# Reading the interface of a minibinder for a DM2 domain-containing protein

The target is a bacterial DM2 domain-containing protein.

Target sequence: MPTKSDTKPKAAAKPKAAPKAKDGTKVDGLHRPLQPSPELAAVVGDTPLSRSDVVSKLWEHIKANDLQNPADKREILADEKLEKVFGKPKVTMFEMNKLISPHLK

Starting binder sequence: SRAFRRYYLRRILRALRRIFRGAGFSEEDVEEFEEYAIAFSRLTGDREDLERLLREIRRLEREARRKGLPREEVKEKLAQIAADAFSRRKMQ

Backbone model:
């Protein structure tokens, strides 16, 4: 019985780094689903979400619990759930965006 | 109502980009403010909310250009505009 082993593997030698494709739509990157951390998921849910959905859900929570500082609406007064995300009891909305970034992977 | 959201969101993002260019915002700051605009457009179901937001951003654009407002003041005023918009929004 003849045995044949004449197969030569084909080298696909075409590694092409995709160019940095920014078609002027950083906004499109904001639609990519990301997994919330356990702390953030307590507020926004445990399913993958885009950043824009996360921010929208955060604001739903903020409004439902009256967490905007009435003396300065740019400030968010964290409840128990949000304090675990922020690590502090009071943040501005800019700080909030920075503090949620490590919670989305 | 999705058509109104997309229509006004595009105009809001364009106005924000004009402010960002004039005030020298970092790319990270640009992304954060655009993220707020997108989130607000998804949260609100009311055309008037989006029209008001666009009007306020355009007013800030003109003021910032006319007075040469520094980046930090423009950022604070944008935050105030966004915070007021979210504070007034009825949940739908």
């Amino acid at each position: 019985m003849p045995t044949k082993s004449d197969t030569k593997p084909k080298a696909a030698a075409k590694p092409k780094a995709a160019p940095k494709a920014k078609d002027g739509t950083k906004v499109d990157g904001l639609h990519r689903p990301l997994q919330p951390s356990p702390e953030l998921a307590a507020v926004v849910g445990d399913t993958p979400l885009s950043r824009s959905d996360v921010v929208s859900k955060l604001w739903e929570h903020i409004k439902a619990n009256d967490l905007q500082n009435p003396a300065d609406k740019r400030e968010i007064l964290a409840d128990e759930k949000l304090e675990k995300v922020f690590g502090k009891p009071k943040v501005t909305m800019f700080e909030m965006n920075k503090l949620i970034s490590p919670h989305l992977k | 109502s999705r058509a109104f959201r997309r229509y006004y969101l595009r105009r809001i993002l364009r106005a924000l980009r004009r402010i960002f260019r004039g005030a020298g915002f970092s790319e990270e700051d640009v992304e954060e403010f655009e993220e707020y605009a997108i989130a607000f457009s998804r949260l609100t179901g009311d055309r008037e909310d989006l029209e008001r937001l666009l009007r306020e951003i355009r007013r800030l654009e003109r003021e910032a250009r006319r007075k040469g407002l520094p980046r930090e003041e423009v950022k604070e005023k944008l935050a105030q505009i966004a915070a007021d918009a979210f504070s007034r929004r009825k949940m739908q």

All structures and effects on binding described here are computed rather than measured, and they may be mistaken.

## The helices and their neighbouring loops

What happens on changing isoleucine 38 to valine in the binder's second helix? The substitution is predicted to be neutral. Ile38 rests against the target's Ser52, while valine, one carbon smaller, only grazes it. That packing seems to contribute little, and the starting design remains the current lead, on which each variant is built and against which it is judged.

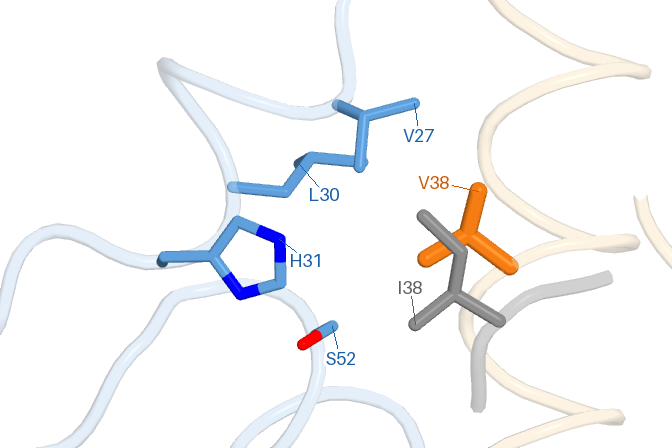
Isoleucine 38 to valine, with the old side chain in gray, the new one in orange, and target residues Val27, Leu30, His31 and Ser52 in blue. In every panel, a dashed line is a polar contact in that particular model; only those that persist from model to model count as bonds in the text.

How does phenylalanine 86 to isoleucine fare in the fourth helix? It is predicted to be tolerated, without displacing the current lead. Phe86 lies against the target's Trp59 and makes a backbone hydrogen bond to its Lys63. Isoleucine keeps both interactions and also leans on Lys63, which suggests that a branched hydrocarbon can stand in for the aromatic ring.

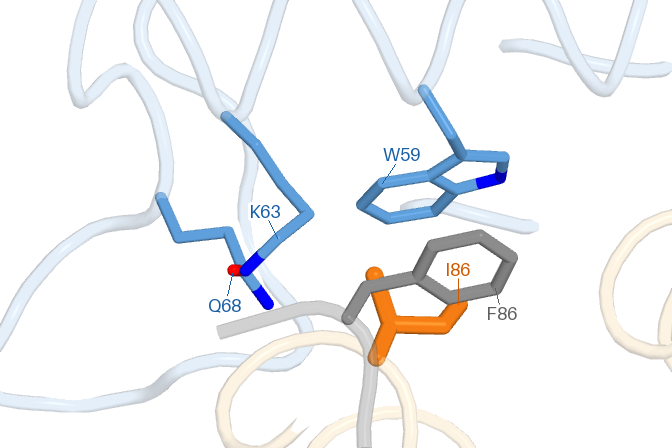
Phenylalanine 86 to isoleucine, beside target Trp59, Lys63 and Gln68.

Does proline 70 to serine, in a binder loop, make a difference? By the model, this variant is about as likely to bind as the current lead, and it is not kept. Neither residue has a lasting contact with the target. Elsewhere, binder Arg88 gains a backbone hydrogen bond to target Lys63 and binder Arg89 a salt bridge with target Asp66, while binder Ala79 parts from target Arg74. New polar contacts need not add up to an advantage.

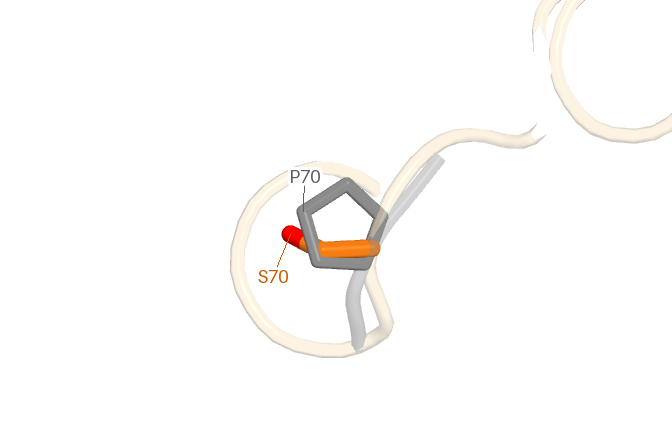
Proline 70 to serine, with the old binder laid onto the new pose and no target residue near enough to draw.

What about leucine 43 to arginine together with arginine 89 to glutamine? The pair is predicted to be neutral and is set aside. Binder Leu43 sits against target Glu60, and arginine keeps that contact while also reaching Ser56. In the binder's terminal loop, Arg89 only brushes target Lys63, whereas Gln89 makes a backbone hydrogen bond to it. Each substitution may matter little, or their effects may cancel.

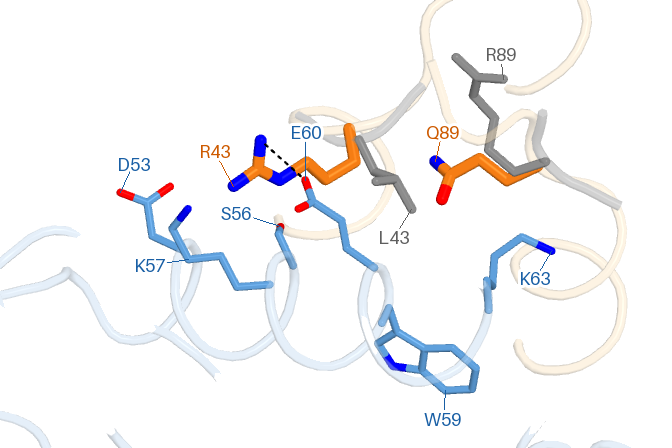
Leucine 43 to arginine and arginine 89 to glutamine, with target residues including Ser56, Trp59, Glu60 and Lys63.

## Around the target's Trp59 and Arg74

What follows from changing phenylalanine 86 to lysine? This is predicted to be severely damaging. With phenylalanine the binder has a defined seat against target Trp59, but with lysine it cannot be placed reliably. Lysine has a long hydrocarbon stem, yet its charged tip needs water or a polar partner, so it probably suits this largely nonpolar contact poorly.

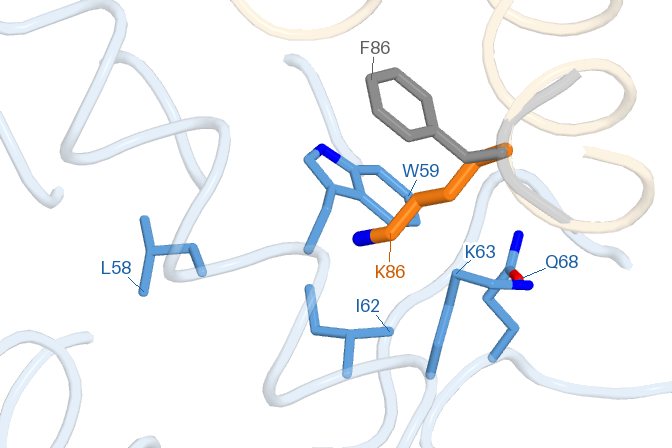
Phenylalanine 86 to lysine, with the variant laid onto the earlier design's pose near target Leu58, Trp59, Ile62, Lys63 and Gln68.

And phenylalanine 86 to glutamine, which carries no charge? The substitution is predicted to impair binding. The binder's position again becomes uncertain, so no new contacts can be described. Since isoleucine is tolerated here, the likely difficulty is that a polar amide is a poor replacement for a hydrophobic surface against target Trp59.

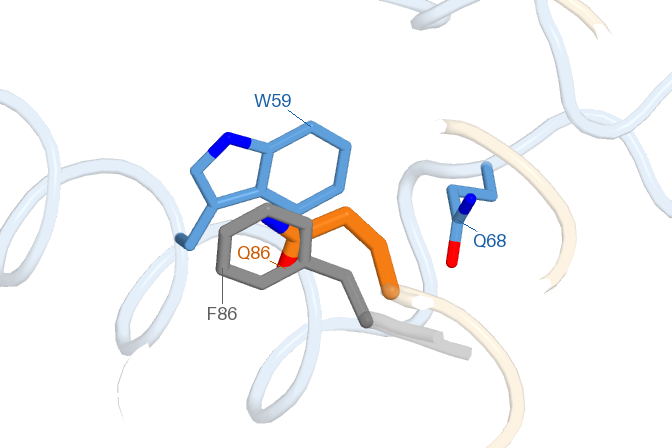
Phenylalanine 86 to glutamine, near target Trp59 and Gln68.

How does a negative charge behave, with phenylalanine 86 to glutamate? By the model, the variant is far less likely to bind. No dependable arrangement replaces the one that held Phe86 against target Trp59, even though the target's Lys63 might seem a natural partner for an acid. Both charges fare very poorly, pointing to the cost of taking a charged group out of water, whatever its sign.

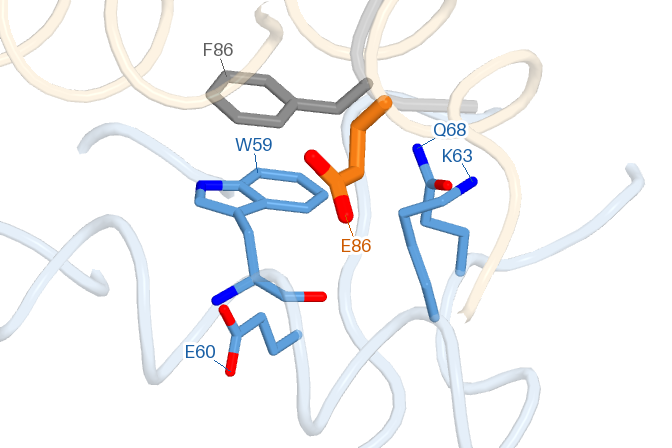
Phenylalanine 86 to glutamate, with the variant laid onto the earlier design's pose beside target Trp59, Glu60, Lys63 and Gln68.

What if glutamine 80 to glutamate accompanies phenylalanine 86 to glutamate? The combination is predicted to be strongly deleterious. Binder Gln80 lies along target Arg74 and hydrogen bonds to it. Glutamate could in principle form a salt bridge there, but the modelled complex is too uncertain to show one. Glu86 alone is enough for a large loss, so this says little about Glu80. None of these substitutions is carried forward.

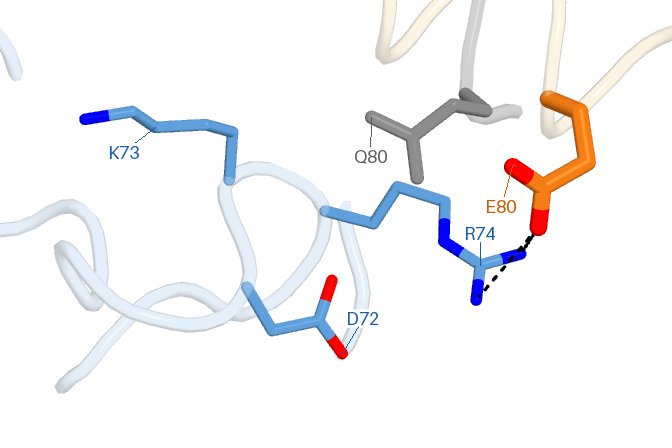
Glutamine 80 to glutamate, near target Asp72, Lys73 and Arg74.

## Along the binder's second helix

What does a larger ring do, with phenylalanine 33 to tryptophan? It is predicted to impair binding, so Phe33 stays. Both side chains rest against target Phe94, and the contacts alone do not explain the difference. The bulkier indole may simply fit less comfortably in the available space.

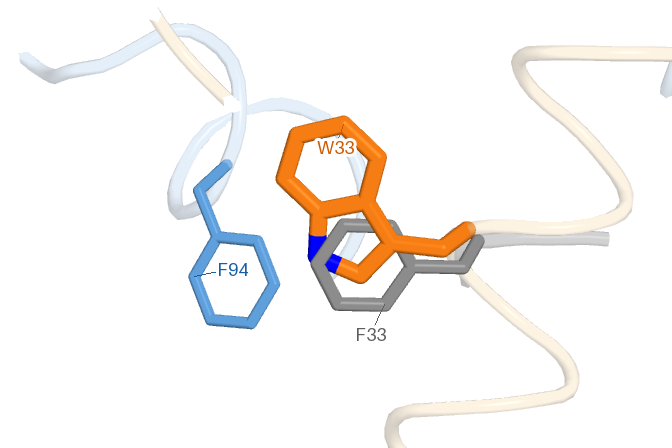
Phenylalanine 33 to tryptophan, next to target Phe94.

How do glutamate 31 to valine and glutamate 34 to isoleucine fare together? They are predicted to be tolerated, and the current lead is unchanged. Binder Glu31 has a glancing contact with target Lys26, which valine gives up. Binder Glu34 has no regular partner, while isoleucine reaches target Val27. This exchange of contacts at the edge of the interface brings no evident net benefit.

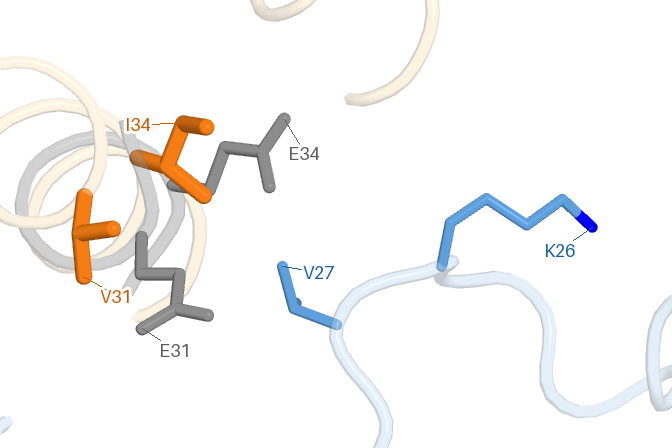
Glutamate 31 to valine and glutamate 34 to isoleucine, with target Lys26 and Val27.

Does glutamate 34 to threonine, on its own, change the picture? The prediction is neutral, and the substitution is not retained. Neither side chain consistently meets the target, so shortening this residue and removing its charge apparently leaves the interface much as it is.

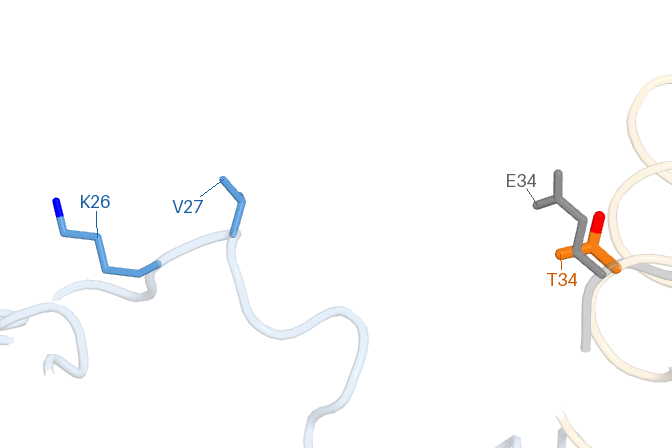
Glutamate 34 to threonine, near target Lys26 and Val27.

What comes of pairing tyrosine 36 to tryptophan with phenylalanine 86 to tryptophan? By the model, this variant is less likely to bind, and it is dropped. Binder Tyr36 nestles among target Trp59, Met93 and Asn97 and hydrogen bonds to the Met93 backbone, while binder Phe86 also meets Trp59. With both tryptophans, the binder has no trustworthy placement. Crowding or loss of the tyrosine hydroxyl could be responsible, but neither substitution can be blamed separately.

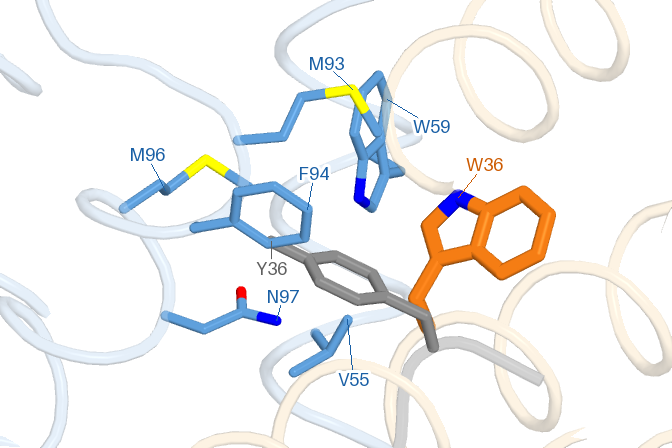
Tyrosine 36 to tryptophan, among target Val55, Trp59, Met93, Phe94, Met96 and Asn97.

What is the effect of glutamate 27 to leucine, near the start of the helix? It is predicted to be neutral. Neither residue holds a contact with the target, so the added hydrophobic surface presumably has nothing to cover. The starting design is still the current lead.

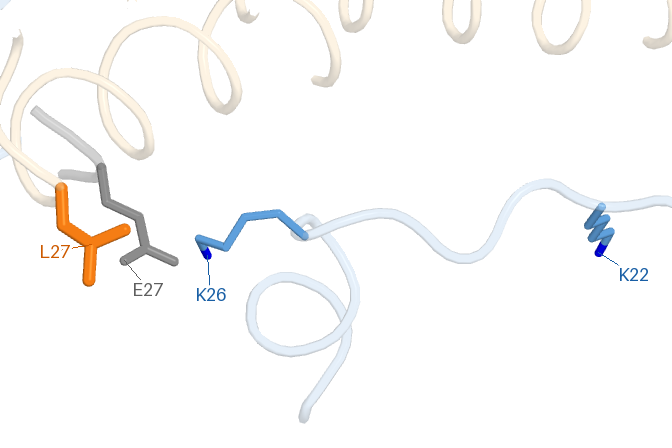
Glutamate 27 to leucine, with target Lys22 and Lys26.

## The terminal loop and the target's Lys63

How does the design respond to arginine 89 to methionine? The substitution is predicted to improve binding greatly, and this variant becomes the current lead. Where Arg89 only skims target Lys63, methionine settles against it. Binder Ser87 also gains a backbone hydrogen bond to target Gln68, while binder Ala79 loses touch with target Arg74. Methionine plausibly covers the hydrocarbon part of the lysine without bringing another positive charge close. Removing the charge may not suffice, since glutamine here gives no gain, although that variant also carries Arg43.

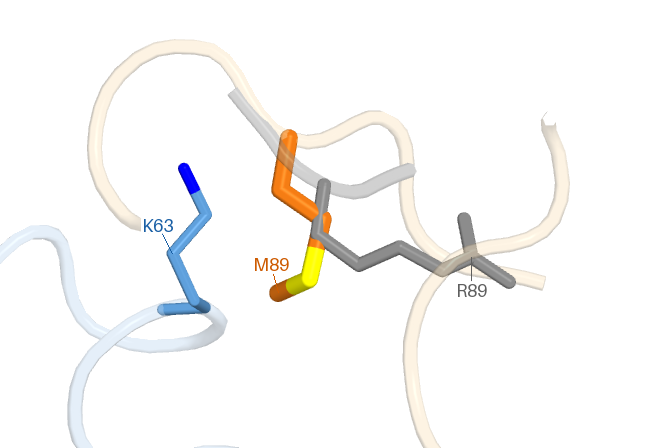
Arginine 89 to methionine, beside target Lys63.

## The second helix against the target's helices

With Met89 in place, what do glutamate 34 to isoleucine and glutamate 35 to leucine do? Together they are predicted to be advantageous, and both join the current lead. Binder Glu35 touches target Leu30 and forms a salt bridge with Arg51. Leucine gives up that bridge and fits against target Leu30, Ser52 and Val55, while binder Ile34 makes only faint contact with Leu30.

Nearby, binder Glu31 takes up a salt bridge with target Arg51 and meets Leu30, and binder Glu32 reaches target Phe94. Hydrophobic packing by Leu35 is a plausible source of the gain, but no variant isolates it, so the credit belongs to the pair.

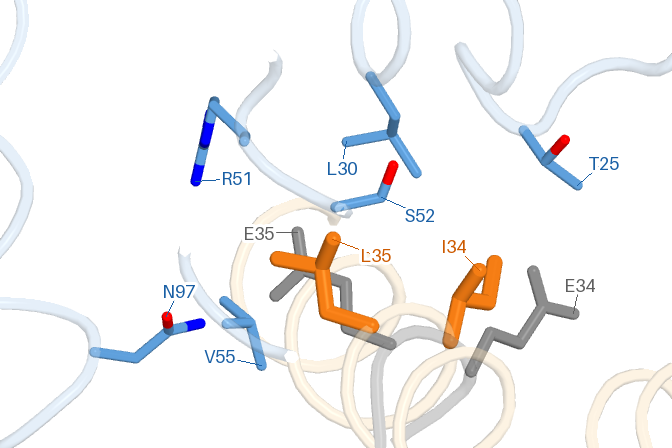
Glutamate 35 to leucine and glutamate 34 to isoleucine, with target residues including Leu30, Arg51, Ser52 and Val55.

Where does leucine 43 to glutamate take the design? It is predicted to be deleterious, so leucine is retained. In the current lead, Leu43 lies against target Trp59 and Glu60. Glutamate instead touches Ser56 and Glu60, placing negative charges side by side. Binder Glu31 also loses its salt bridge with target Arg51, and binder Arg42 its hydrogen bond to target Ser56. Repulsion is a reasonable explanation, consistent with the earlier tolerance of the variant carrying positively charged Arg43.

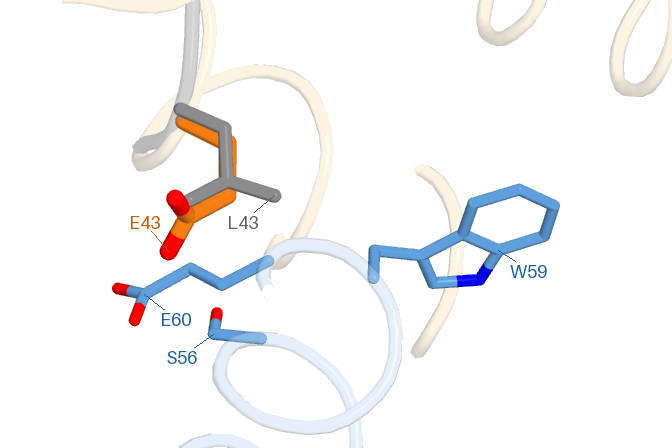
Leucine 43 to glutamate, near target Ser56, Trp59 and Glu60.

What should we expect of glutamate 32 to methionine? It is predicted to be beneficial and is carried into the current lead. Binder Glu32 contacts target Phe94 and Asn97 and hydrogen bonds to the Phe94 backbone. Methionine keeps both neighbours without that bond. New packing also appears between binder Glu28 and target Lys98, binder Asp29 and target Phe94, and binder Tyr36 and target Met96. A flexible nonpolar side chain probably suits the aromatic Phe94 better than a carboxylate does.

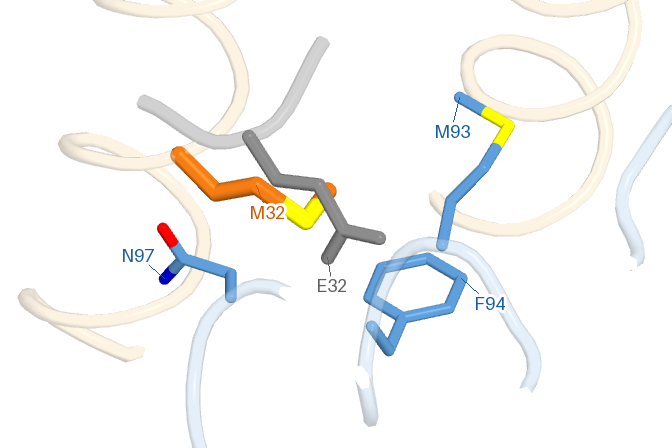
Glutamate 32 to methionine, beside target Met93, Phe94 and Asn97.

## The fourth helix and the binder's tail

What results from leucine 13 to glutamate combined with alanine 83 to glutamate? The pair is predicted to be highly damaging and is discarded. Binder Ala83 tucks against target Lys73 and Arg74, with a backbone hydrogen bond to Gln68. Glutamate retains only the Arg74 contact, and the whole binder shifts. Its Glu28, Asp29 and Ala39 leave target Lys98, Phe94 and Trp59 respectively, although its Ile38 now meets target Ser52.

Position 83 may have room only for a small residue. Binder position 13 has no stable target contact in either form, but a charge there could disturb the binder's own fold, and the two effects cannot be separated.

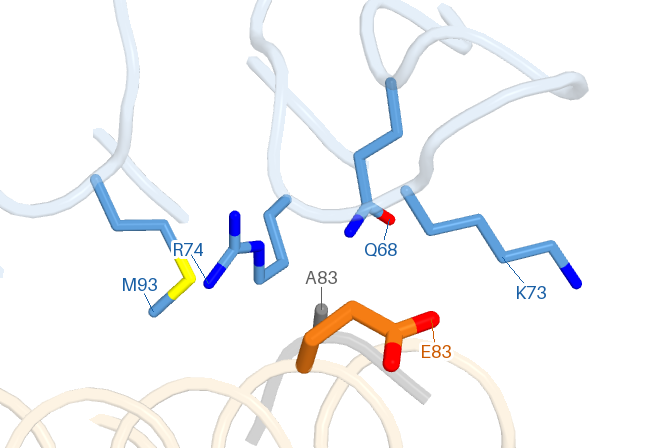
Alanine 83 to glutamate, with target Gln68, Lys73, Arg74 and Met93.

How does methionine 89 to tryptophan compare? By the model, it is about equally likely to bind, so Met89 stays. Tryptophan preserves the packing against target Lys63 and adds a backbone hydrogen bond to it. Binder Arg42 gains a hydrogen bond to target Ser52, and binder Ala79 and Met91 reach target Arg74 and Ala64 respectively, while binder Ala39 leaves target Trp59. This loop position seems to accept large nonpolar side chains of quite different shapes.

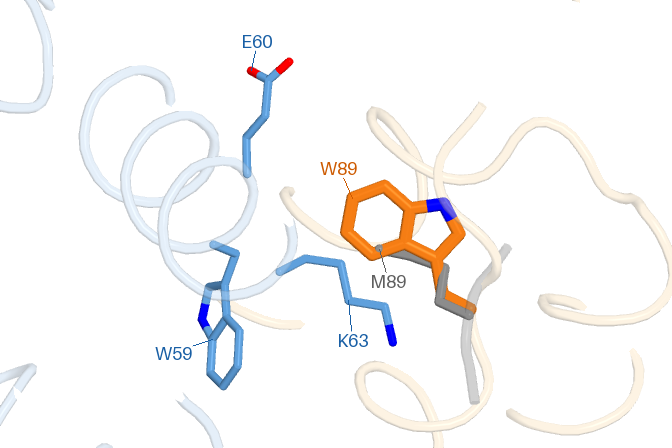
Methionine 89 to tryptophan, near target Trp59, Glu60 and Lys63.

## The whole interface

The best design overall combines glutamate 32 to methionine, glutamate 34 to isoleucine, glutamate 35 to leucine and arginine 89 to methionine. By the model, it is far more likely to bind than the starting design, and its interface is predicted with confidence.

Final binder sequence: SRAFRRYYLRRILRALRRIFRGAGFSEEDVEMFILYAIAFSRLTGDREDLERLLREIRRLEREARRKGLPREEVKEKLAQIAADAFSRMKMQ

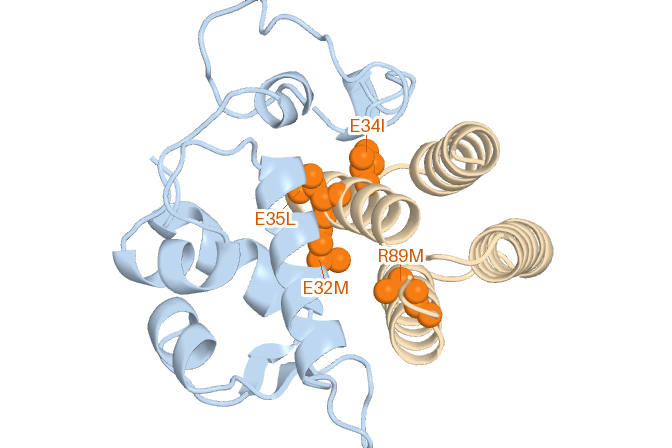
The whole final complex, with the target in pale blue, the binder in pale orange and the side chains that differ from the start as orange spheres.

The predictions favor a binder whose second helix presents a mostly hydrophobic face. Its Met32 and Phe33 meet target Phe94, its Leu35 covers target Leu30 and Val55, and its Tyr36 and Ala39 lie against target Val55 and Trp59, with the tyrosine also hydrogen bonding to the target's Met93 backbone. Further along the binder, they favor phenylalanine or isoleucine at 86, against target Trp59, and methionine or tryptophan at 89, against target Lys63. Polar contacts surround this core in the model, though their individual worth is untested: binder Arg42 pairs with target Asp53, binder Glu76 and Gln80 engage target Arg74, and binder Ala83 and Ser87 make backbone hydrogen bonds to target Gln68.

The predictions disfavor charged or polar side chains at binder position 86, an acid at 43 beside target Glu60, and tryptophan at 33. They also disfavor paired tryptophans at 36 and 86 and paired glutamates at 13 and 83. The single substitutions tried at binder positions 27, 34, 38 and 70 make little difference. Overall, they favor nonpolar side chains of fitting size, placed where the target offers a nonpolar surface to meet them.